# Fitting a nanobody to a DUF6673 protein

How does a binder cover greasy side chains without stranding the charged ones beside them? Burying nonpolar surface is generally favorable, but a charge taken out of water needs a partner. The largely helical site on this target, a DUF6673 domain-containing protein from Eubacteriales, presents both kinds of chemistry.

Target sequence: MLKVNGLELGFDITAPDDLHRYLDAAKAMDEAAASAPPLPKAEALSTREGLQAYTAYIEGQCKLLTDFVDNAFGDGTCNALLGPKTSLSGLMDVVAALREAVAAQGQQAGERIAAYMPNRATQGEK

Starting nanobody (VHH): QLQLQESGPGLVKPSETLSLTCTVSGGPIFSFLIAQSWIRQPPGKGLEWIGHIDSDGSTNYNPSLENRVTISVDTSKNQFSLKLSSVTAADTAVYYCARAVPLYEGLIDILYRGQGTLVTVSS

This is the structural model for those sequences.
């Protein structure tokens, strides 16, 4: 069980399907971010075209984070964790909290896994 | 397509500092949940995680090396670097930079890895 922002999620880092889903979602987000347009420069924000590009950038980043959360933890998860307002900063906080919770679960499980599978320390290739 | 390339001297004298740079091309240096990592493989041995740096600048180092390791980033050049001080022959290895998902201290899932560069510590 994974606790985030007062919700319990069924994620278990030692469950292969959960781990694969998390890793696949992280990879998909990384690939999508690599193809996304860059943040507009501050000078561009003095024009309507620049503000439109900034708004599109923010919307795109929000979609990346929302998709990651729901792909990794199940449909509707992001909406349940996020407050009533969608914002990039709120989504970054949600993702950071999820990352910290997964890492804490992983740390707790890691000693058990290492004791059972002694050549675990650098395993991570797909 | 996102690619990673290691660069730096292939030969370092004992007691000096090993310094490597990884250039990330085809995408941004940082992404959420992805850490920029250094790993190495000494001759005839398995892979060893050296450390990583996250998008918020937080670093995590292998405890066996942490006294001698610095990982830093230059976002203007889309590069991150490794400095390993006070090297000995035991630091001879193929060094890889990698883009990885950290799972917990000392365990990472590598998404992309550079070709690797051999660094020999020798007089």
């Amino acid at each position: 069980m994974l606790k985030v922002n007062g919700l319990e999620l069924g994620f278990d880092i030692t469950a292969p399907d959960d781990l694969h889903r998390y890793l696949d979602a992280a990879k998909a987000m990384d690939e999508a971010a690599a193809s996304a347009p860059p943040l507009p420069k501050a000078e561009a924000l003095s024009t309507r075209e620049g503000l439109q590009a900034y708004t599109a950038y923010i919307e795109g980043q929000c979609k990346l984070l929302t998709d990651f959360v729901d792909n990794a933890f199940g449909d509707g998860t992001c909406n349940a964790l996020l407050g009533p307002k969608t914002s990039l900063s709120g989504l970054m906080d949600v993702v950071a909290a999820l990352r910290e919770a997964v890492a804490a679960q992983g740390q707790q499980a890691g000693e058990r896994i290492a004791a059972y599978m002694p050549n675990r320390a650098t395993q991570g290739e797909k | 397509q996102l690619q990673l390339q290691e660069s730096g001297p292939g030969l370092v004298k004992p007691s000096e500092t090993l310094s490597l740079t990884c250039t990330v091309s085809g995408g941004p240096i940082f992404s959420f949940l992805i850490a920029q990592s250094w790993i190495r493989q000494p001759p005839g041995k398995g892979l060893e995680w050296i450390g990583h740096i996250d998008s918020d600048g937080s670093t995590n180092y292998n405890p066996s090396l942490e006294n001698r390791v610095t990982i830093s980033v230059d976002t203007s050049k889309n590069q991150f670097s490794l400095k390993l001080s006070s090297v000995t022959a035991a630091d001879t290895a193929v060094y890889y930079c990698a883009r990885a998902v950290p799972l917990y201290e000392g365990l990472i899932d590598i998404l992309y890895r550079g070709q690797g560069t051999l660094v020999t510590v020798s007089s």

Every structure, gain, loss and tie described here is a computed estimate, not a measurement. Each mutant is made from the incumbent, the best design so far, and compared with it. Numbering runs sequentially along each chain, without an antibody scheme, and residues are the binder's unless marked as the target's.

## 1. P102W

P102 in CDR3 only grazes target R99. What does a bulky tryptophan do here?

Result: By the model, the mutant is about as likely to bind as the starting design, which stays. Its pose is uncertain, so contacts cannot explain the tie.

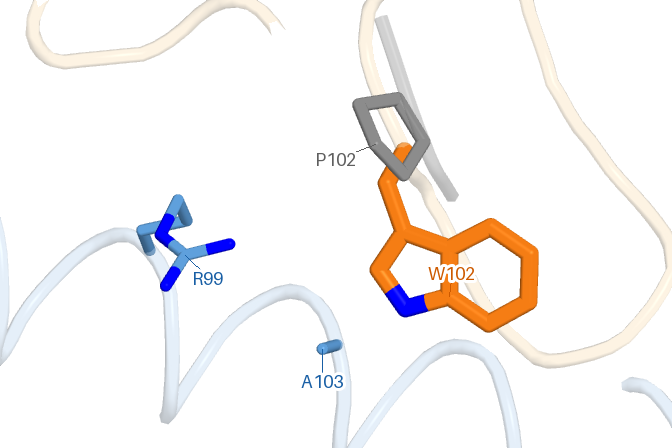
P102W beside target R99 and A103, with the old side chain gray, the new one orange and target residues blue. The close-ups each come from a single predicted structure, whose polar contacts are dashed; the text goes by what most predictions agree on, which may be fewer bonds.

## 2. L33D + D109G

L33 in CDR1 nestles against target M29, F68, V95 and R99, while D109 in CDR3 meets target L23. What if they become aspartate and glycine?

Result: Binding is less likely, by the model, and no reliable pose emerges. A charge in greasy surroundings is a plausible cost, but the glycine could also contribute.

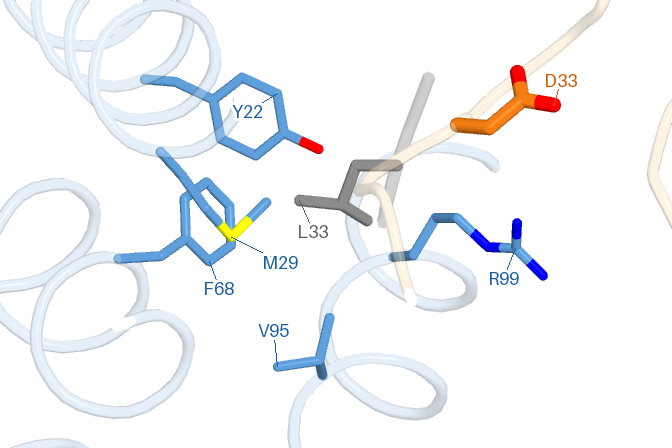
L33D among target Y22, M29, F68, V95 and R99.

## 3. S31K + E105T

S31 in CDR1 hydrogen-bonds to target D30, and E105 in CDR3 brushes target Q107. How do lysine and threonine compare?

Result: The model rates this mutant less likely to bind and cannot place it confidently. Lysine may be too long to replace serine's bond, although neither mutation is tested alone.

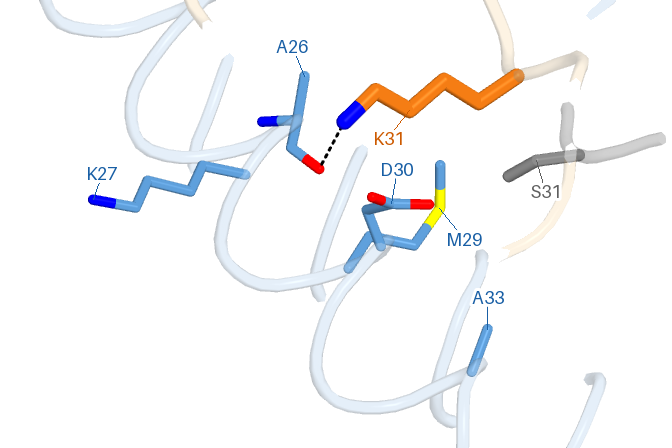
S31K near target K27, M29 and D30.

## 4. L111T

L111 in CDR3 rests on target K27. Does a smaller, more polar threonine change anything?

Result: The predicted chance of binding holds level, and leucine stays. T111 still meets target K27, and V101 gains contact with target A26. Leucine's full bulk seems unnecessary.

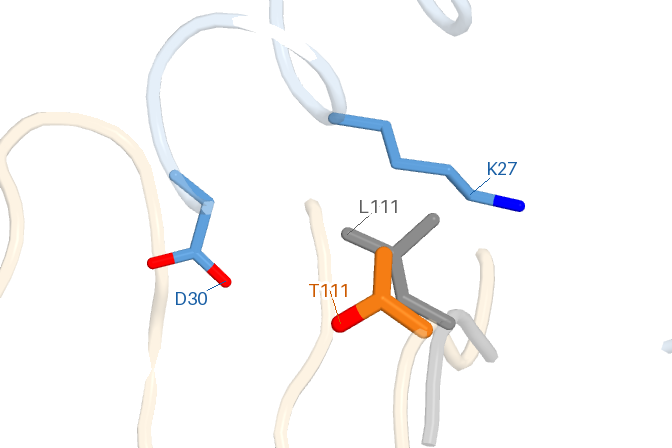
L111T beside target K27 and D30.

## 5. I108E

I108 in CDR3 scarcely reaches target G124. What happens with a charged glutamate?

Result: This mutant is more likely to bind, by the model, and becomes the incumbent. E108 has no steady partner. V101 gains target A26, while P28 loses target A33 and Y112 loses its hydrogen bond to target E31. These contacts do not readily explain the gain.

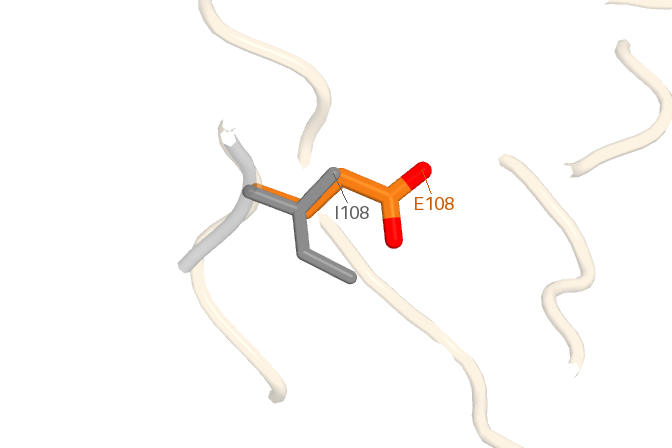
I108E, with no target residue near enough to draw.

## 6. L33Y

L33 now lies against target M29, F68 and R99. How does tyrosine fare there?

Result: Predicted binding becomes less likely, with no dependable pose. The larger ring and its polar hydroxyl may fit poorly in this mostly nonpolar patch.

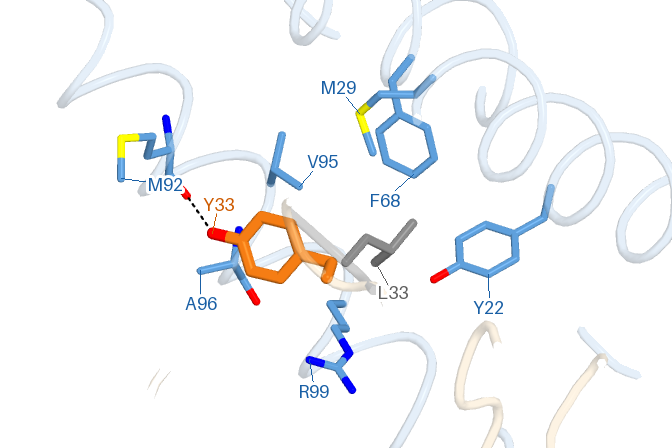
L33Y among target Y22, M29, F68 and R99.

## 7. I34S + Q36W

In CDR1, I34 leans on target D30, while Q36 has no lasting target contact. What do serine and tryptophan bring?

Result: The model finds binding about equally likely, so neither is kept. S34 hydrogen-bonds to target D30, and W36 finds no steady partner. The new bond may merely offset lost packing.

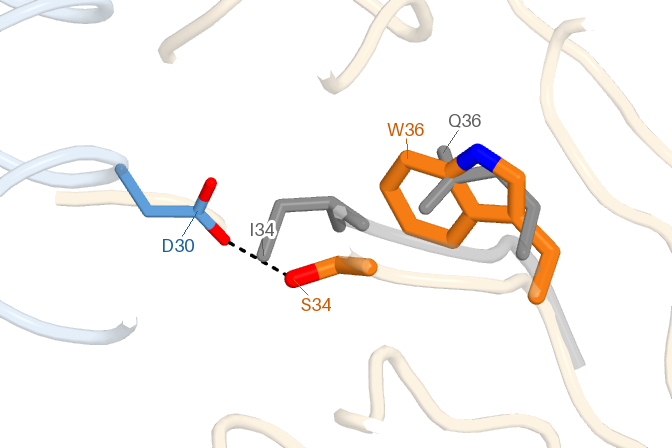
I34S + Q36W, with target D30.

## 8. R99Y

The binder's R99, in CDR3, forms a salt bridge with target D30. What follows from a switch to tyrosine?

Result: The mutant is far less likely to bind, by the model, and its pose is unresolved. Neutral tyrosine cannot form that bridge, which suggests that the charge pair is an anchor.

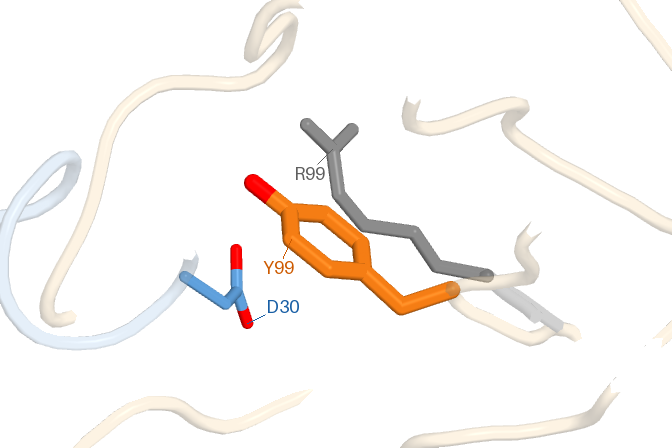
Binder R99Y beside target D30.

## 9. L103Y

L103 in CDR3 sits among target I13, L19, Y22 and L23. How does this cluster respond to tyrosine?

Result: The computed likelihood of binding falls sharply, and no trustworthy pose remains. The cluster probably suits leucine's shape better than a longer, hydroxyl-tipped ring.

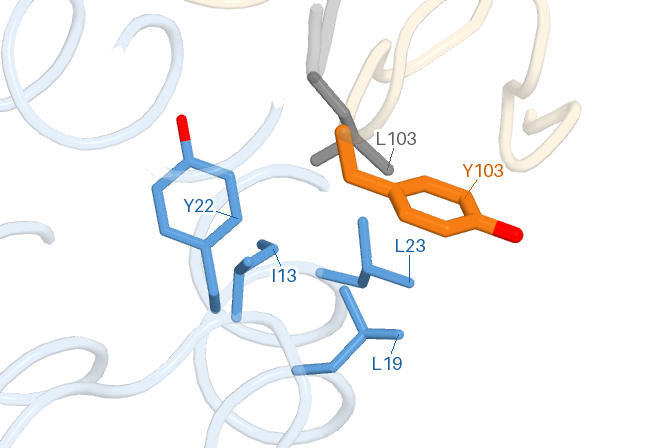
L103Y among target I13, L19, Y22 and L23.

## 10. Y112E

Y112 in CDR3 lightly touches target D30 and E31. What is the effect of glutamate?

Result: Binding is about as likely as before, by the model, and tyrosine stays. E112 lies near the like charge of target D30, while F32 gains target M29. Water may soften the repulsion, or the added packing may offset it.

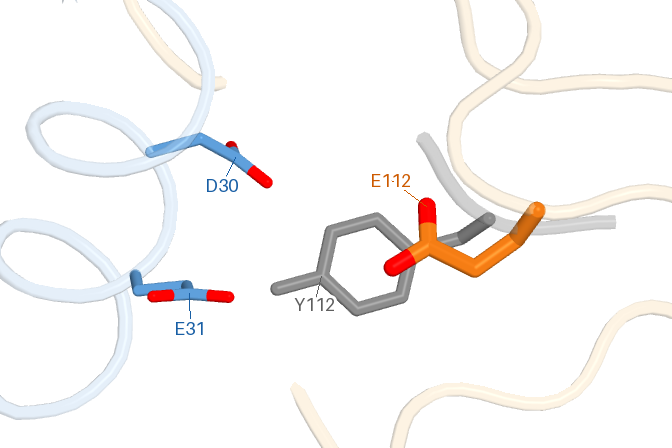
Y112E beside target D30 and E31.

## 11. L33V + D54Y

L33 contacts target M29, F68 and R99, and D54 in CDR2 forms a salt bridge with that same arginine. What if they become valine and tyrosine?

Result: The model judges the mutant more likely to bind, and both mutations carry forward. The pose shifts, with V33 retaining target M29 and F68, and Y54 lying against target R99. The F32 backbone hydrogen-bonds to that arginine, P28 regains target A33 and I34 reaches target A26, while S31 loses its bond to target D30. A reseated CDR1 may explain the gain, but neither mutation can be credited alone.

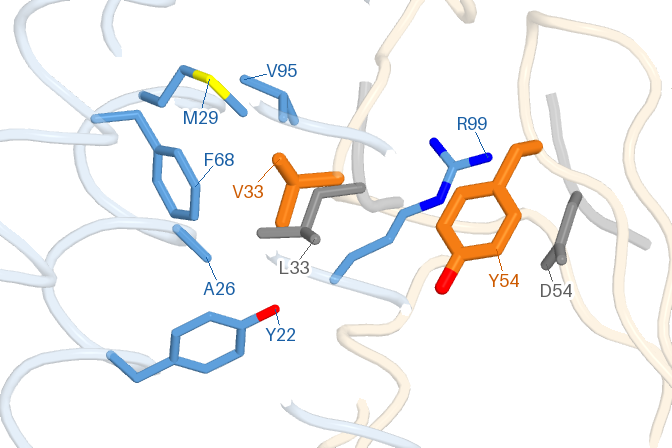
L33V + D54Y with target M29, F68, V95 and R99.

## 12. Y104G

Y104 in CDR3 covers target A103, G106 and Q107. What happens when glycine removes the side chain?

Result: Binding becomes more likely, by the model, making this the incumbent. G104 only skims those residues, but L103 gains target I13 and the E105 backbone hydrogen-bonds to target Q107. Glycine's small size and flexibility may let its neighbors settle closer.

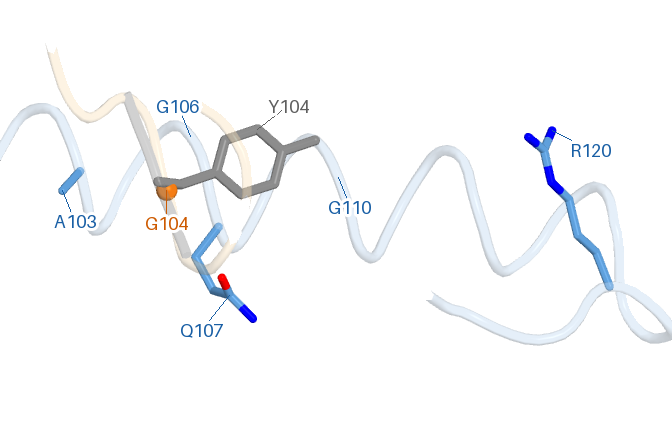
Y104G near target A103, G106 and Q107.

## 13. Y54A + L111D

Y54 rests against target R99, while L111 currently has no steady target contact. How do alanine and aspartate fare?

Result: This pair is far less likely to bind, by the model, and yields no convincing pose. Alanine offers target R99 neither a ring nor a charge, a plausible cause, though the new acid at 111 may share responsibility.

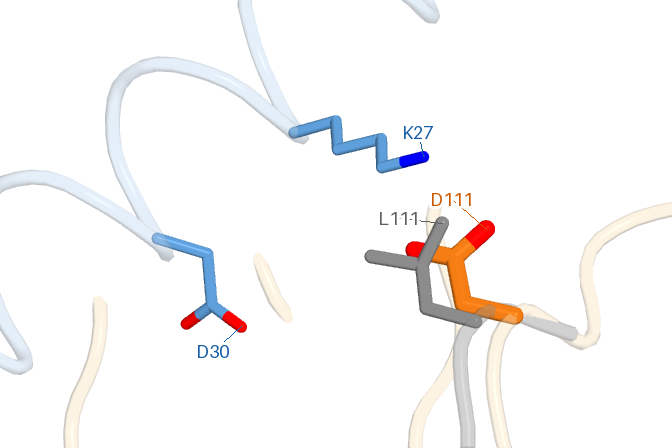
L111D laid onto the earlier design's pose, near target K27 and D30.

## 14. F32N + Y112I

F32 in CDR1 touches target M92 and bonds through its backbone to target R99. Y112 grazes target D30 and E31. What changes with asparagine and isoleucine?

Result: The predicted likelihood of binding hardly moves, and the incumbent stands. N32 loses the packing but keeps the backbone bond, I112 has no stable partner, and F30 gains target Q61. The backbone at 32 may matter more than its ring.

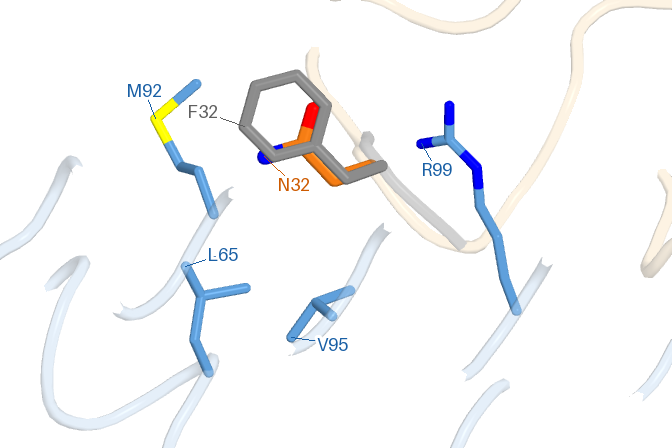
F32N among target L65, M92, V95 and R99.

## 15. V101I

V101 in CDR3 fits against target Y22, L23 and A26. Does isoleucine's extra carbon matter?

Result: The model sees binding as about equally likely, so valine remains. I101 touches the same residues, suggesting that either side chain covers this patch adequately.

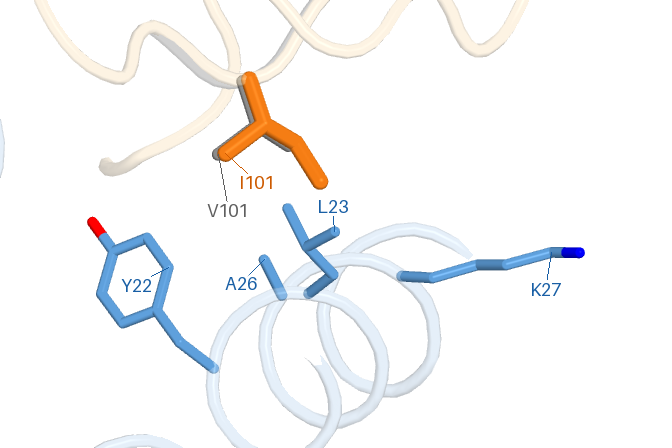
V101I beside target Y22, L23, A26 and K27.

## 16. E105P

The E105 backbone hydrogen-bonds to target Q107. What does a rigid proline do here?

Result: The mutant is neither more nor less likely to bind, by the model, and is not kept. P105 presses against target Q107, and L107 gains target G124. This packing may compensate for the lost bond.

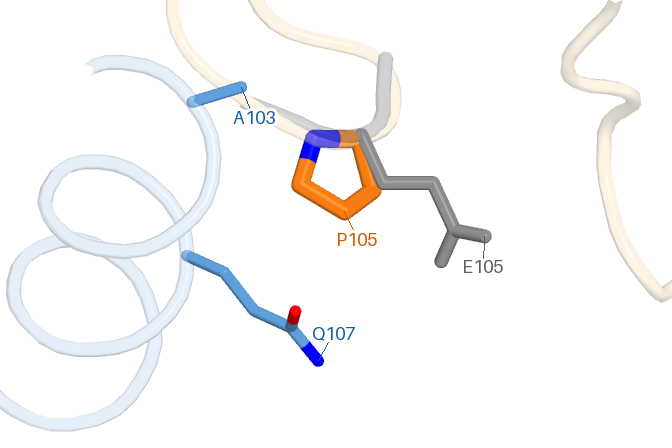
E105P beside target A103 and Q107.

## 17. I34S + E108I

I34 contacts target A26 and D30, while E108 just reaches target E125 and K126. What comes of pairing serine at 34 with the original isoleucine at 108?

Result: By the model, this mutant is more likely to bind, and it becomes the incumbent. In a shifted pose, S34 hydrogen-bonds to target D30, and I108 meets target A121 through packing and a backbone-to-backbone hydrogen bond. F30 gains target M29, A33 and L64, while V101 loses target A26. Neither mutation is isolated. Since I34S earlier featured in a tie and glutamate was once preferred at 108, their effects probably depend on the surrounding sequence and pose.

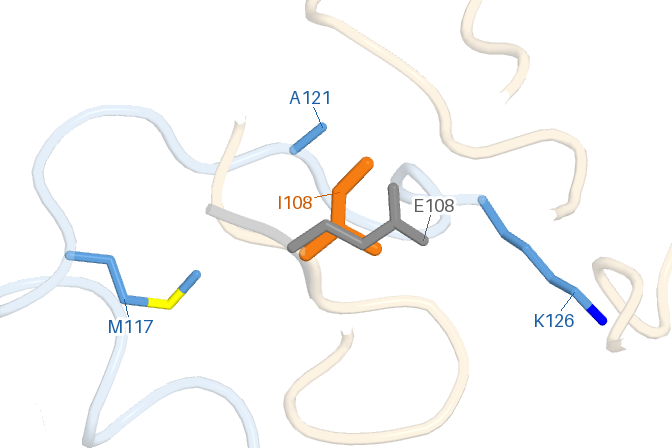
E108I near target M117, A121 and K126.

## Which design comes out best?

Mutant 17 is the overall best, far more likely to bind than the start, by the model. It carries L33V + I34S + D54Y + Y104G, with position 108 restored to isoleucine.

Final sequence: QLQLQESGPGLVKPSETLSLTCTVSGGPIFSFVSAQSWIRQPPGKGLEWIGHIYSDGSTNYNPSLENRVTISVDTSKNQFSLKLSSVTAADTAVYYCARAVPLGEGLIDILYRGQGTLVTVSS

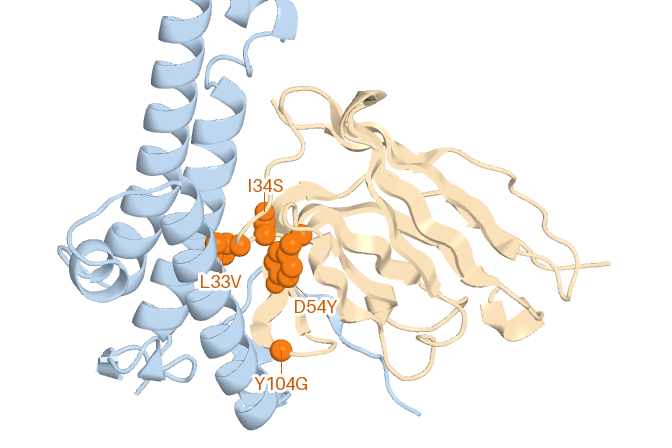
The final complex, with the target pale blue, the binder pale orange and side chains that differ from the start as orange spheres.

## What does this target want from a binder?

The predictions favor compact aliphatic side chains on the greasy patches: valine at 33 against target M29 and F68, leucine at 103 against target L19, Y22 and L23, and valine or isoleucine at 101. They also favor partners for the neighboring charges. Target D30 pairs with the binder's R99 and accepts a hydrogen bond from S34, while target R99 meets the Y54 ring, the D56 carboxylate and the backbone at 32.

In CDR3, the predictions prefer glycine to tyrosine at 104. In the confidently modelled final interface, G106, I108, I110 and framework W49 pair backbone to backbone with the target stretch from N119 to Q123.

The changes to avoid, by the model, are tyrosine at 33 or 103 and trading the binder's R99 for tyrosine. Aspartate at 33 and alanine at 54 also look unfavorable, as does S31K + E105T, though that evidence comes only from paired mutations.